# Biotin carboxyl carrier protein and a three-helix minibinder: worked problems

The target is the biotin carboxyl carrier protein of bacterial acetyl-CoA carboxylase.

Target sequence: MDLRKLKTLIDLVSESGISELEVTEGEGKVRIVKNAPPVYMQPAAGYAPQVSAAAPATSPAGEGAAPAAAPAPAAPQGHVVTSPMVGTFYRAPSPGADPFIQVGDTVKEGQTLCIIEAMKLLNEIESDKSGIVKEILVENGQAVEYGQPLFVVG

Starting binder, the first parent: SPRAAEGKKIARKAGRKFKALIEDIYEEAAKRGYKYDDKDLEAVKEIKSLQKIMGTFAEALGKPYGASPAEIHRILMDIVNN

Predicted structure:
Amino acid sequence: MDLRKLKTLIDLVSESGISELEVTEGEGKVRIVKNAPPVYMQPAAGYAPQVSAAAPATSPAGEGAAPAAAPAPAAPQGHVVTSPMVGTFYRAPSPGADPFIQVGDTVKEGQTLCIIEAMKLLNEIESDKSGIVKEILVENGQAVEYGQPLFVVG
Amino acid sequence: SPRAAEGKKIARKAGRKFKALIEDIYEEAAKRGYKYDDKDLEAVKEIKSLQKIMGTFAEALGKPYGASPAEIHRILMDIVNN
């Protein structure tokens, strides 16, 4: 971790009111922590929802692990790949090139699905699960936001 | 909400710090005879690391201020790109 980068991160934590910032860079990890926990904070064990003793196993409406806890009500019940950054979505590595993938293609974990151009760099976005590309939720050249769904892989 | 507005103000201040660091990285690359493109692998790695840090920061700032991480990240990127 570059010392100037570290100083910037420390300043960001101290000025922003966040309690913690953790950055992993290659084999290095830096965690900056601001100490301010509440005094009386007793994590009601099973607090995961205070009804926890009553429903620890189970999760009421949430239904514990059941399919009812399915992903957001977006498209089909596949895995949704989201954008890690604001930028411009491209389906191919360069103009005129073949797209990395198309709907119906089988992809593997770690396989490049698209490019997000941000800060003048081309960032390859990889699938985090193996499966079949069920949907492509954005168009080539479309601006995308942080966390915006890009693909459904199922 | 007033809390989210405060978070956005903090994000703008943070964005200026990220921008300054990015500009310094590109300035150092230019001294080595490269621009902010793939020719300087060290600079590219540092900028990509900062992209990840900005995402982590957006998540961390959004929670205590009730602002969406996407909104925070947008503010950061708008400043960095201008």

Every structure and every verdict on binding below comes from computation, not from an experiment, so whether any of these designs really binds is unknown.

## Leu21 and its surroundings

Problem 1. The first trial makes three substitutions in the starting design: methionine in place of Leu21 on helix 1, methionine in place of Tyr36 in the loop after it, and alanine in place of Pro69 on helix 3. Does the complex gain or lose?

Solution. The variant is predicted to bind much worse, and the parent stays. In the parent, binder Leu21 packs on the target's Arg4, Lys5 and Thr8, Tyr36 on Lys120, and Pro69 on Tyr146. The model finds no reliable placement for the variant, so its new contacts cannot be read. Alanine is smaller than proline, so a thinner cover over target Tyr146 may contribute, but the three effects cannot be separated.

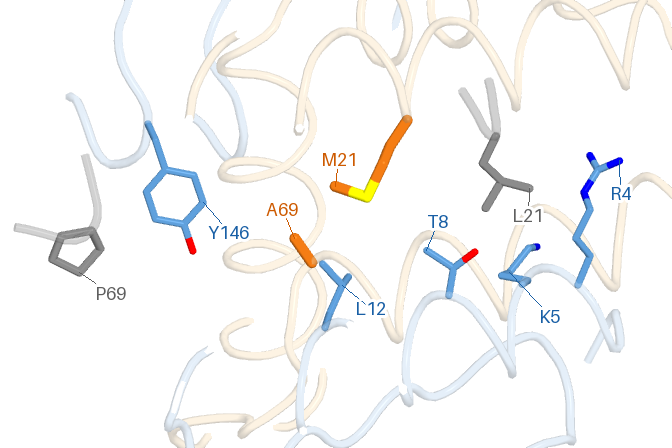
Binder substitutions Leu21 to methionine and Pro69 to alanine, laid onto the earlier design's pose, with old side chains gray, new ones orange and target Arg4, Lys5, Thr8, Leu12 and Tyr146 blue. Throughout, dashed lines are the polar contacts of just the one model drawn; some don't hold up in repeat predictions, and the text doesn't count them.

Problem 2. From the same parent, phenylalanine comes in place of Leu21 and glutamate in place of Asp24, both on helix 1, with leucine in place of Met54 on helix 2. What happens?

Solution. This trial comes out behind in the prediction. Phe21 still packs on the target's Arg4 and Lys5 but gives up Thr8. Asp24 had only a light touch on Arg4, and Glu24 holds nothing steadily. Leu54 packs on target Met119 just as Met54 did. The lost cover at Thr8 may matter, since phenylalanine differs from leucine in both size and shape.

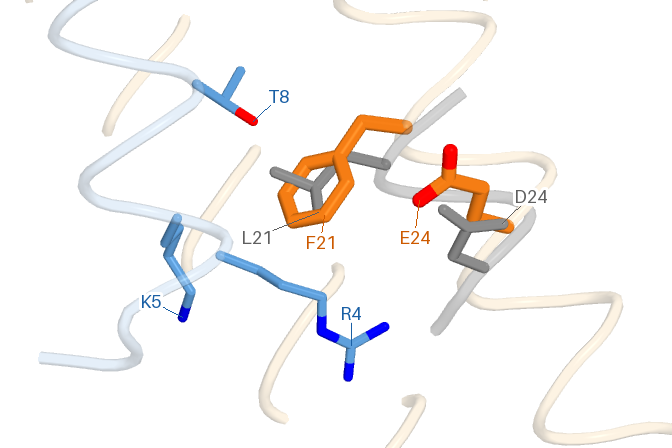
Binder substitutions Leu21 to phenylalanine and Asp24 to glutamate, with target Arg4, Lys5 and Thr8.

Problem 3. Now arginine stands in place of Leu21, isoleucine in place of Leu61 and tryptophan in place of Tyr65, the last two near the end of helix 2. Better or worse than the parent?

Solution. The substitutions are predicted to destabilize the complex badly. The parent's Leu61 packs on target Ile18, and its Tyr65 hydrogen-bonds to the backbone of Ser16. The variant's pose is too uncertain to show what replaces them. A likely contributor is charge: Arg21 would bring a positive group towards the target's own Arg4 and Lys5.

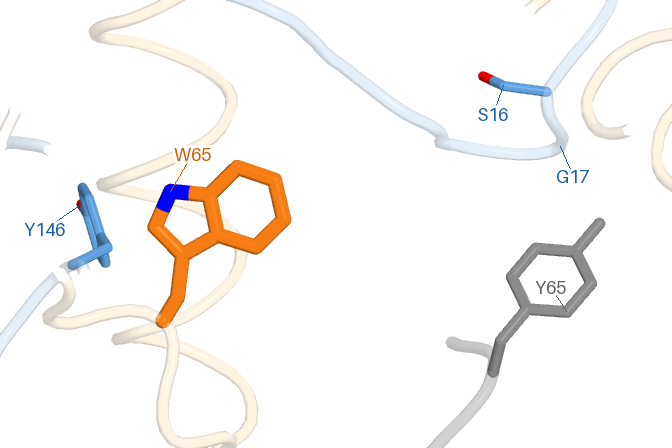
Binder substitution Tyr65 to tryptophan, laid onto the earlier design's pose, with target Ser16, Gly17 and Tyr146.

## Across the three helices and the loop

Problem 4. Glutamate is placed on helix 1 in place of Ala14, lysine on helix 2 in place of Glu59, and isoleucine on helix 3 in place of Met77. How does the trial fare?

Solution. It is predicted to bind far worse than the parent. Ala14 lightly touches target Leu12, Glu59 hydrogen-bonds to and packs on Tyr146, and Met77 packs on Val86 and Met119. None of these can be followed into the variant, whose modelled pose is unreliable. One plausible cost is a charged Glu14 beside the hydrophobic Leu12, though any of the three could be to blame.

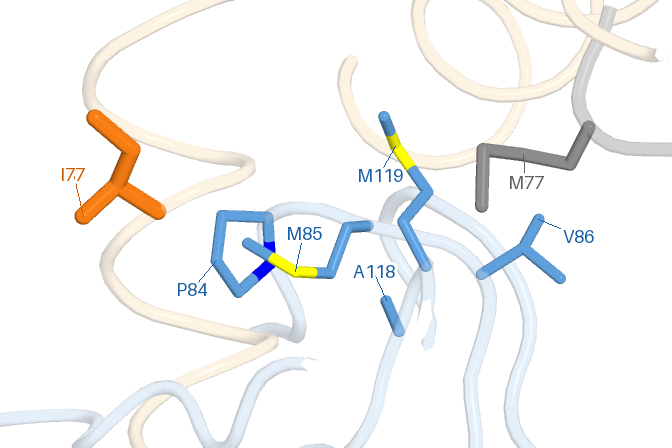
Binder substitution Met77 to isoleucine, laid onto the earlier design's pose, with target Pro84, Met85, Val86, Ala118 and Met119.

Problem 5. The loop receives phenylalanine in place of Tyr36, helix 2 glutamine in place of Glu46, and helix 3 arginine in place of His73. Which way does the prediction move?

Solution. Sharply down: the variant comes out far behind. In the parent, Glu46 sits near the target's Asp2, a like charge, so glutamine might have been expected to help. His73 packs on the target's Met85, Val86 and Tyr146. With no dependable pose, the new contacts are unknown; a full positive charge on Arg73 may suit that largely hydrophobic patch poorly.

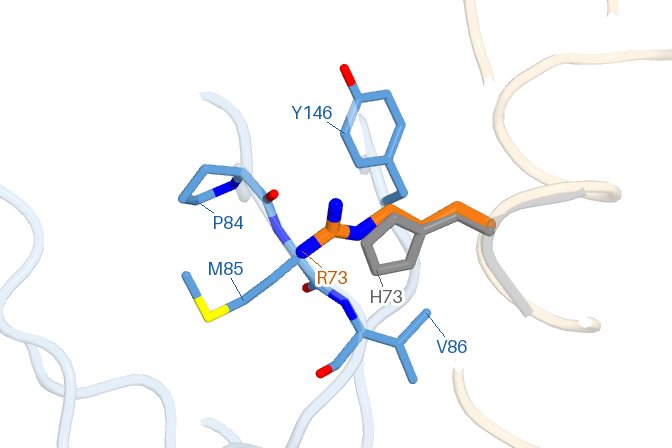
Binder substitution His73 to arginine, laid onto the earlier design's pose, with target Pro84, Met85, Val86 and Tyr146.

Problem 6. Three residues are exchanged: glutamine in place of Asp24 on helix 1, then lysine in place of Ser49 and valine in place of Gly55 on helix 2. What is the result?

Solution. The complex is predicted to be less stable, and the parent is kept. All three original residues make only light contact: Asp24 with target Arg4, Ser49 with Lys5 and Glu25, Gly55 with Tyr146. The variant's own contacts are not resolved. Glutamine removes a negative charge close to Arg4, which may weaken an attraction there.

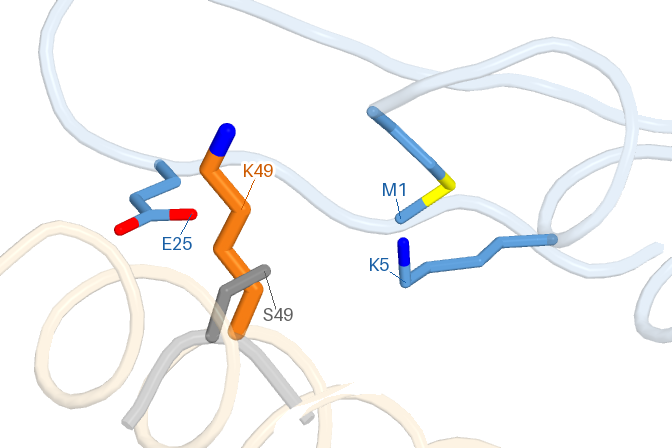
Binder substitution Ser49 to lysine, with target Met1, Lys5 and Glu25.

Problem 7. Phenylalanine again takes the place of Tyr36, now with valine in place of Ile47 on helix 2 and glutamate in place of Arg74 on helix 3. Does this combination do better?

Solution. No; it is predicted to bind much worse. The parent's Ile47 packs on target Leu121, while Arg74 packs on Val86 and forms a salt bridge with Glu145. The variant cannot be placed with confidence. Glu74 has the same charge as Glu145, so repulsion probably replaces attraction, although the other two substitutions may also cost something.

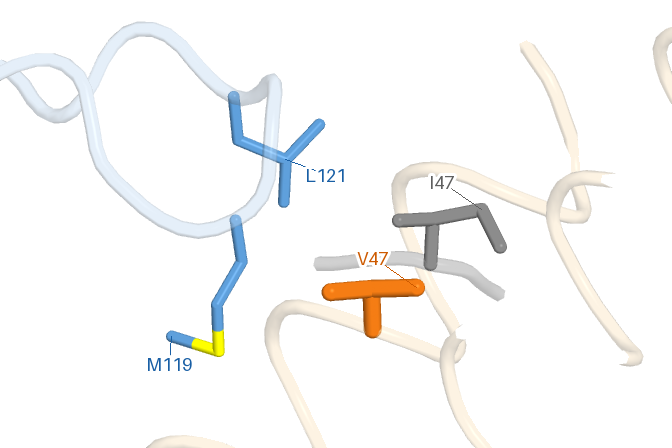
Binder substitution Ile47 to valine, laid onto the earlier design's pose, with target Met119 and Leu121.

## The middle of helix 2, beside Ala118 and Met119

Problem 8. Leucine is introduced in place of Gln51 on helix 2, threonine in place of Met77 and leucine in place of Asn81, both on helix 3. Gain or loss?

Solution. A loss: the trial comes out behind. Leu51 keeps the packing on the target's Met85 and Met119 but drops Gln51's hydrogen bond to the backbone of Ala118. Thr77 holds Val86 and lets go of Met119, on which Leu81 now packs. Elsewhere, binder Tyr36 gains a hydrogen bond to the backbone of Lys120, and Lys48 packs on Asn123. Threonine's smaller, more polar side chain may be the weak point.

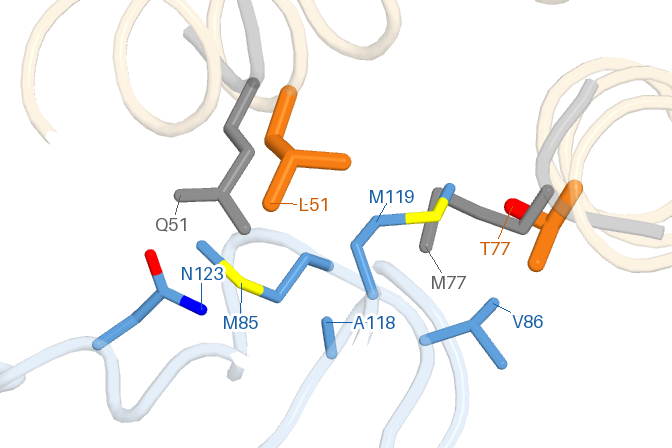
Binder substitutions Gln51 to leucine and Met77 to threonine, with target Met85, Val86, Ala118, Met119 and Asn123.

Problem 9. From the unchanged starting design, methionine replaces Gln51, arginine comes in place of Lys52 next to it, and alanine in place of Asn81. What does the prediction say?

Solution. This variant is predicted to bind better, and with all three substitutions it becomes the new parent. Met51 also loses the hydrogen bond to Ala118's backbone, but packs on Ala118 as well as Met85 and Met119. Lys52 had no steady contact; Arg52 packs on target Pro84 and hydrogen-bonds to the backbone of Glu124. Ala81 still only grazes Met119, and Lys48 gains a hydrogen bond to the backbone of Leu122. Arginine's long, polar side chain may account for part of the gain.

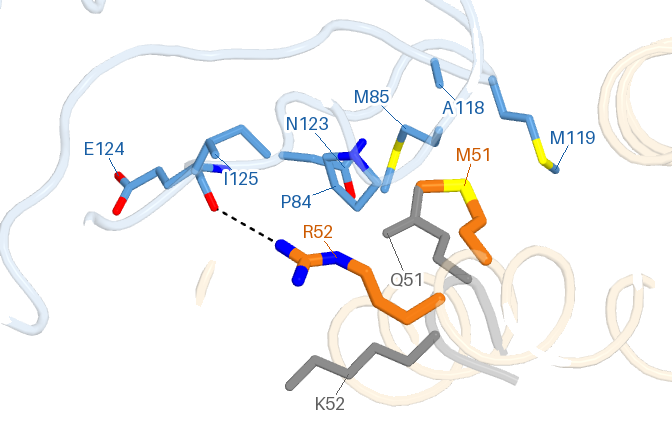
Binder substitutions Gln51 to methionine and Lys52 to arginine, with target Pro84, Met85, Ala118, Met119, Asn123, Glu124 and Ile125.

## Phe57 and Val80

Problem 10. A single substitution is made in the new parent: leucine in place of Phe57 on helix 2. Is it tolerated?

Solution. It is predicted to destabilize the complex, and here the effect belongs to one residue. Phe57 packs on the target's Ser16, Ile18 and Leu21; Leu57 only skims Leu12 and Ile18. Binder Ala14 now packs on Leu12, and Tyr65 moves its hydrogen bond from the backbone of Ser16 to that of Gly17. Leucine is smaller and not aromatic, so it probably covers this hydrophobic patch less well.

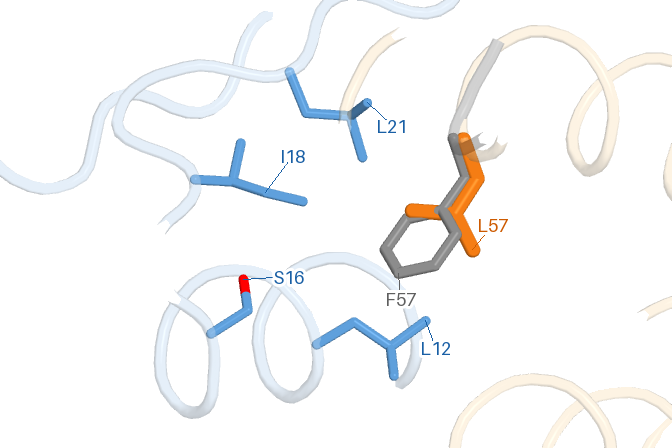
Binder substitution Phe57 to leucine, with target Leu12, Ser16, Ile18 and Leu21.

Problem 11. Again one change, this time on helix 3: alanine in place of Val80. Does trimming the side chain help or hurt?

Solution. It helps: the variant comes out ahead and becomes the parent. Val80 packs on target Met119, whereas Ala80 just brushes it. In exchange, binder Ala81 now packs on Met119 and Phe57 on Leu12. The smaller residue may relieve crowding, but that is only an inference.

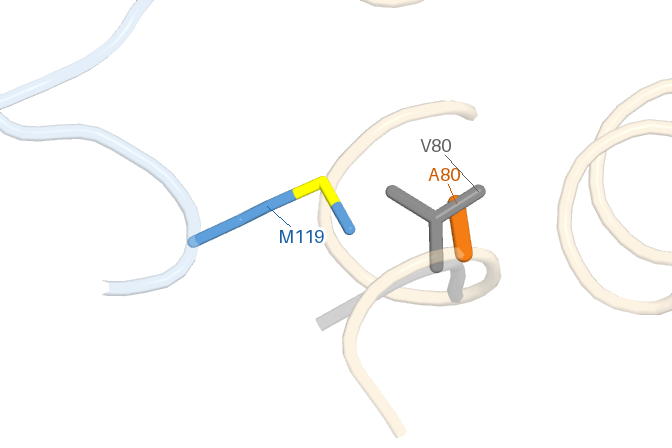
Binder substitution Val80 to alanine, with target Met119.

## From helix 1 across helix 2

Problem 12. Valine replaces Leu21 on helix 1, while phenylalanine comes in place of both Leu50 and Leu61 on helix 2. How does the trio rank?

Solution. Below the parent; it is predicted to bind worse. Val21 keeps target Arg4 but loses Lys5 and Thr8. Phe50 widens Leu50's contact from Lys5 to Arg4 and Thr8 too, and Phe61 adds Ser16 to Ile18. Binder Lys17 gains packing and a salt bridge with Asp11, and Ile25 packs on Arg4. Against this, Asp24 loses Arg4, Met51 loses Leu121 and Phe57 loses the target's Leu21. Valine's shorter side chain may be part of the cost, but the contacts are too mixed to settle it.

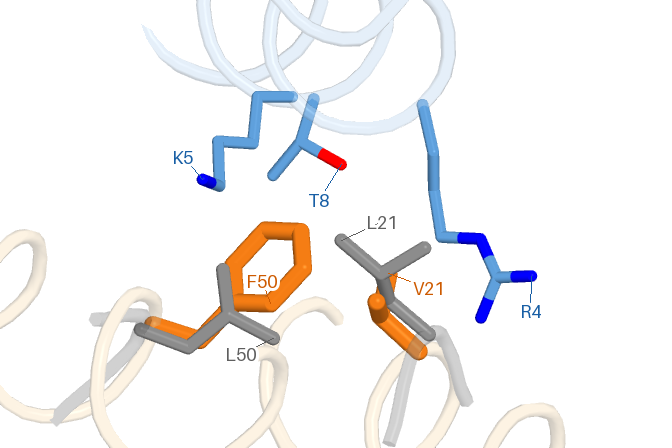
Binder substitutions Leu21 to valine and Leu50 to phenylalanine, with target Arg4, Lys5 and Thr8.

Problem 13. Asparagine now stands in place of Leu21, glutamate in place of Leu50 and arginine in place of Glu59. What follows?

Solution. The variant is predicted to bind far worse. Leu50 packs on the target's Lys5, so Glu50 brings an opposite charge that could have helped, yet the model loses any reliable pose. Glu59's hydrogen bond to Tyr146 can no longer be traced. Polar Asn21 is probably a poor substitute for a leucine that works by packing.

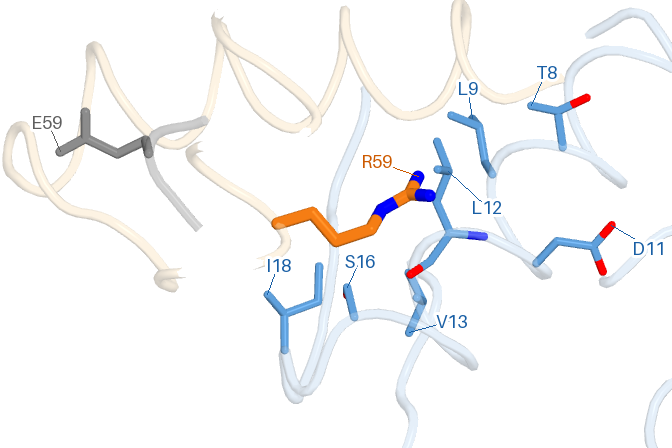
Binder substitution Glu59 to arginine, laid onto the earlier design's pose, with target Thr8, Leu9, Asp11, Leu12, Val13, Ser16 and Ile18.

Problem 14. Arginine takes the place of Tyr26 on helix 1, glutamine returns in place of Met51, and lysine returns in place of Arg52. Do the new polar groups pay off?

Solution. Not in the prediction, where the trial comes out behind. Arg26 does gain a hydrogen bond to the backbone of target Met119, where Tyr26 had lightly touched Leu121. Gln51 hydrogen-bonds to Asn123 and to the backbone of Ala118, but packs only on Met119. Lys52 loses everything Arg52 had: packing on Pro84 and Met85, and the hydrogen bond to Glu124's backbone. Arg74 gains Val86, while Asp24 loses Arg4, and both Gly55 and Pro69 lose Tyr146. Lysine and arginine share a charge, so arginine's larger hydrogen-bonding group may be what counts at 52.

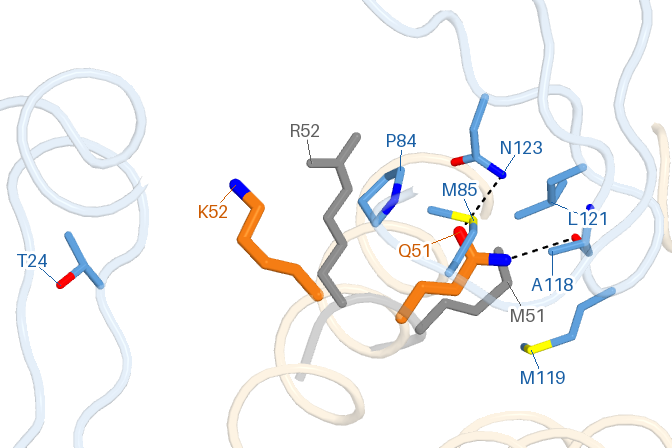
Binder substitutions Met51 to glutamine and Arg52 to lysine, with target Thr24, Pro84, Met85, Ala118, Met119, Leu121 and Asn123.

Problem 15. Histidine is put in place of Lys39 in the loop, asparagine in place of Ala60 on helix 2, and valine back in place of Ala80. Where does this land?

Solution. Far behind the parent. Position 39 has no steady target contact before or after. Asn60 keeps its packing on target Ile18 and adds a hydrogen bond to the backbone of Glu20; Val80 packs on Met119 again, and Ile53 gains Leu9. Phe57 loses the target's Leu21, Met77 loses Val86 and Ala81 loses Met119. Restoring the larger valine may explain some of the drop, but the contacts do not explain its size.

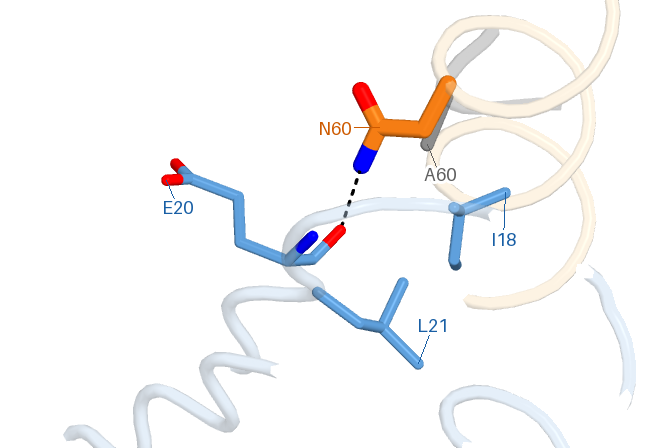
Binder substitution Ala60 to asparagine, with target Ile18, Glu20 and Leu21.

Problem 16. Phenylalanine is tried in place of Ile10 on helix 1, aspartate in place of Lys48 and leucine in place of Ala60, both on helix 2. Up or down?

Solution. Down, and by a large margin, in the predicted binding. Ile10 packs on target Ser16, Ala60 on Ile18, and Lys48 on Leu121 with a hydrogen bond to the backbone of Leu122. No trustworthy pose shows what the replacements do. Aspartate is much shorter than lysine and oppositely charged, so it is unlikely to replace Lys48's contacts.

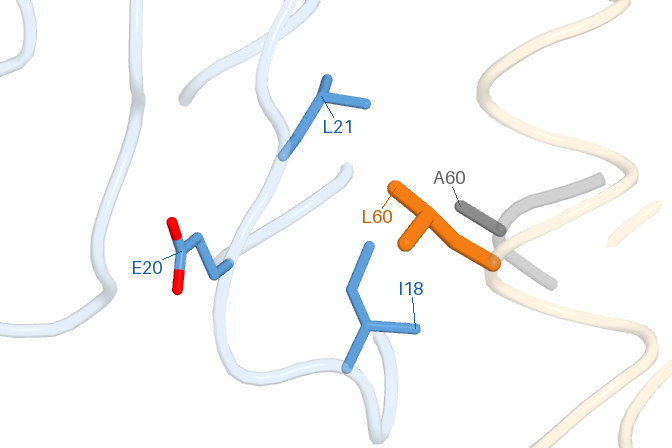
Binder substitution Ala60 to leucine, with target Ile18, Glu20 and Leu21.

Problem 17. Alanine comes in place of Leu21, leucine in place of Gly55 and valine in place of Phe57. Can the interface absorb this?

Solution. Apparently not: the complex is predicted to be strongly destabilized. Gly55's backbone hydrogen-bonds to target Tyr146, and Phe57 packs on Leu12, Ser16, Ile18 and Leu21. The variant's contacts remain undefined. Two of the substitutions shrink large hydrophobic side chains, which probably leaves target surface uncovered.

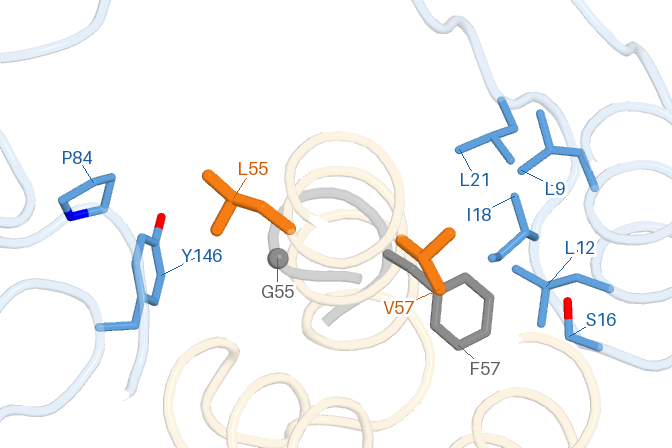
Binder substitutions Phe57 to valine and Gly55 to leucine, with target Leu9, Leu12, Ser16, Ile18, Leu21, Pro84 and Tyr146.

## Around Gly17, Val86 and Tyr146

Problem 18. Arginine replaces Glu6 on helix 1, histidine comes in place of Pro64 at the end of helix 2, and asparagine in place of His73 on helix 3. What is the verdict?

Solution. The trio is predicted to stabilize the complex, and all three substitutions pass into the new parent. Position 6 touches nothing steadily in either version. Pro64 barely met target Ile18; His64 packs on Gly17 and Ile18 and hydrogen-bonds to Gly17's backbone. Asn73 keeps the hydrogen bond to the backbone of Val86 and the packing on Tyr146, but gives up packing on Met85 and Val86. Met77 gains Met85, while Ser49 loses a hydrogen bond to Glu25 and Leu61 loses Ile18. Histidine's side chain can hydrogen-bond and proline's cannot, a likely but unisolated source of the gain.

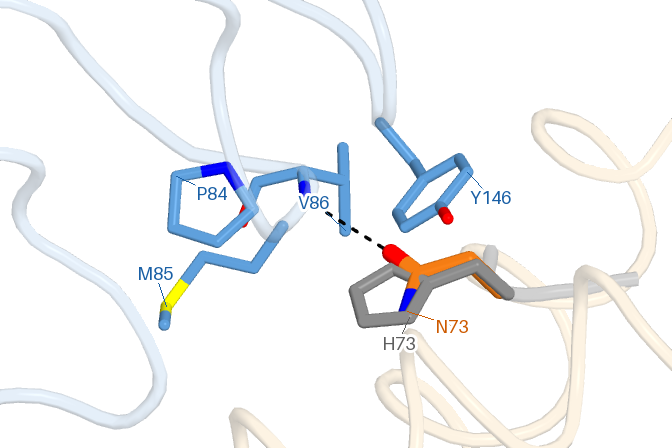
Binder substitution His73 to asparagine, with target Pro84, Met85, Val86 and Tyr146.

Problem 19. Valine is placed in place of Glu28 on helix 1, tryptophan in place of Phe57 and isoleucine in place of Glu59. Does the parent hold its place?

Solution. It does; the variant is predicted to bind much worse. Glu28 forms a salt bridge with target Arg4, Phe57 packs on Leu12, Ser16, Ile18 and Leu21, and Glu59 hydrogen-bonds to Tyr146. The variant has no pose firm enough to compare. Uncharged Val28 cannot form the salt bridge, which may be one of several losses.

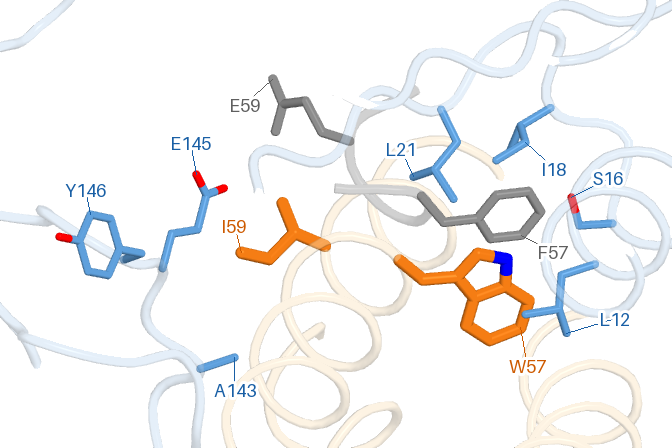
Binder substitutions Phe57 to tryptophan and Glu59 to isoleucine, with target Leu12, Ser16, Ile18, Leu21, Ala143, Glu145 and Tyr146.

The best design is therefore the parent set in trial 18, predicted to bind far better than the starting design. It carries Arg6, Met51, Arg52, His64, Asn73, Ala80 and Ala81.

Best binder: SPRAARGKKIARKAGRKFKALIEDIYEEAAKRGYKYDDKDLEAVKEIKSLMRIMGTFAEALGKHYGASPAEINRILMDIAAN

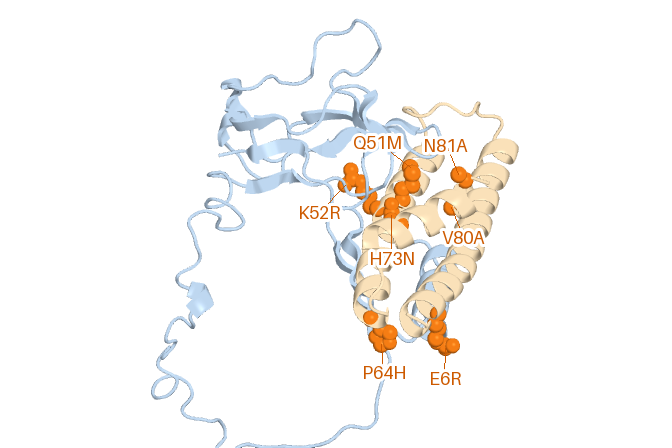
The whole final complex, with the target pale blue, the binder pale orange and the side chains that differ from the start as orange spheres.

## What this target wants from a binder

The predictions favor a hydrophobic core along helices 1 and 2. Phe57 has the clearest support: leucine alone is predicted to be worse there, and valine and tryptophan also fall behind, though in company. An aromatic side chain of phenylalanine's size seems to suit the target's Leu12, Ile18 and Leu21. Leucine is favored at 21, over Arg4, Lys5 and Thr8. Every replacement tried there falls behind, whether larger, smaller, polar or charged, but never alone.

Beside Met85, Ala118 and Met119, methionine at 51 appears in the better design, while leucine and glutamine appear in worse ones. Arginine at 52 is favored over lysine, for its reach to Pro84 and Glu124's backbone. Both lessons rest on combined substitutions. Small residues suit the helix 3 face near Met119: alanine at 80 wins on its own, and alanine at 81 belongs to a winning trio.

Polar groups are favored where they have a definite partner: His64 at Gly17's backbone, Asn73 at Val86's backbone, Glu59 at Tyr146 and Glu28 at Arg4. What the predictions advise against is positive charge facing Arg4 and Lys5, negative charge facing Glu145, and trimming the large hydrophobic residues at 21 and 57. An added hydrogen bond is no guarantee either, as trials 14 and 15 show.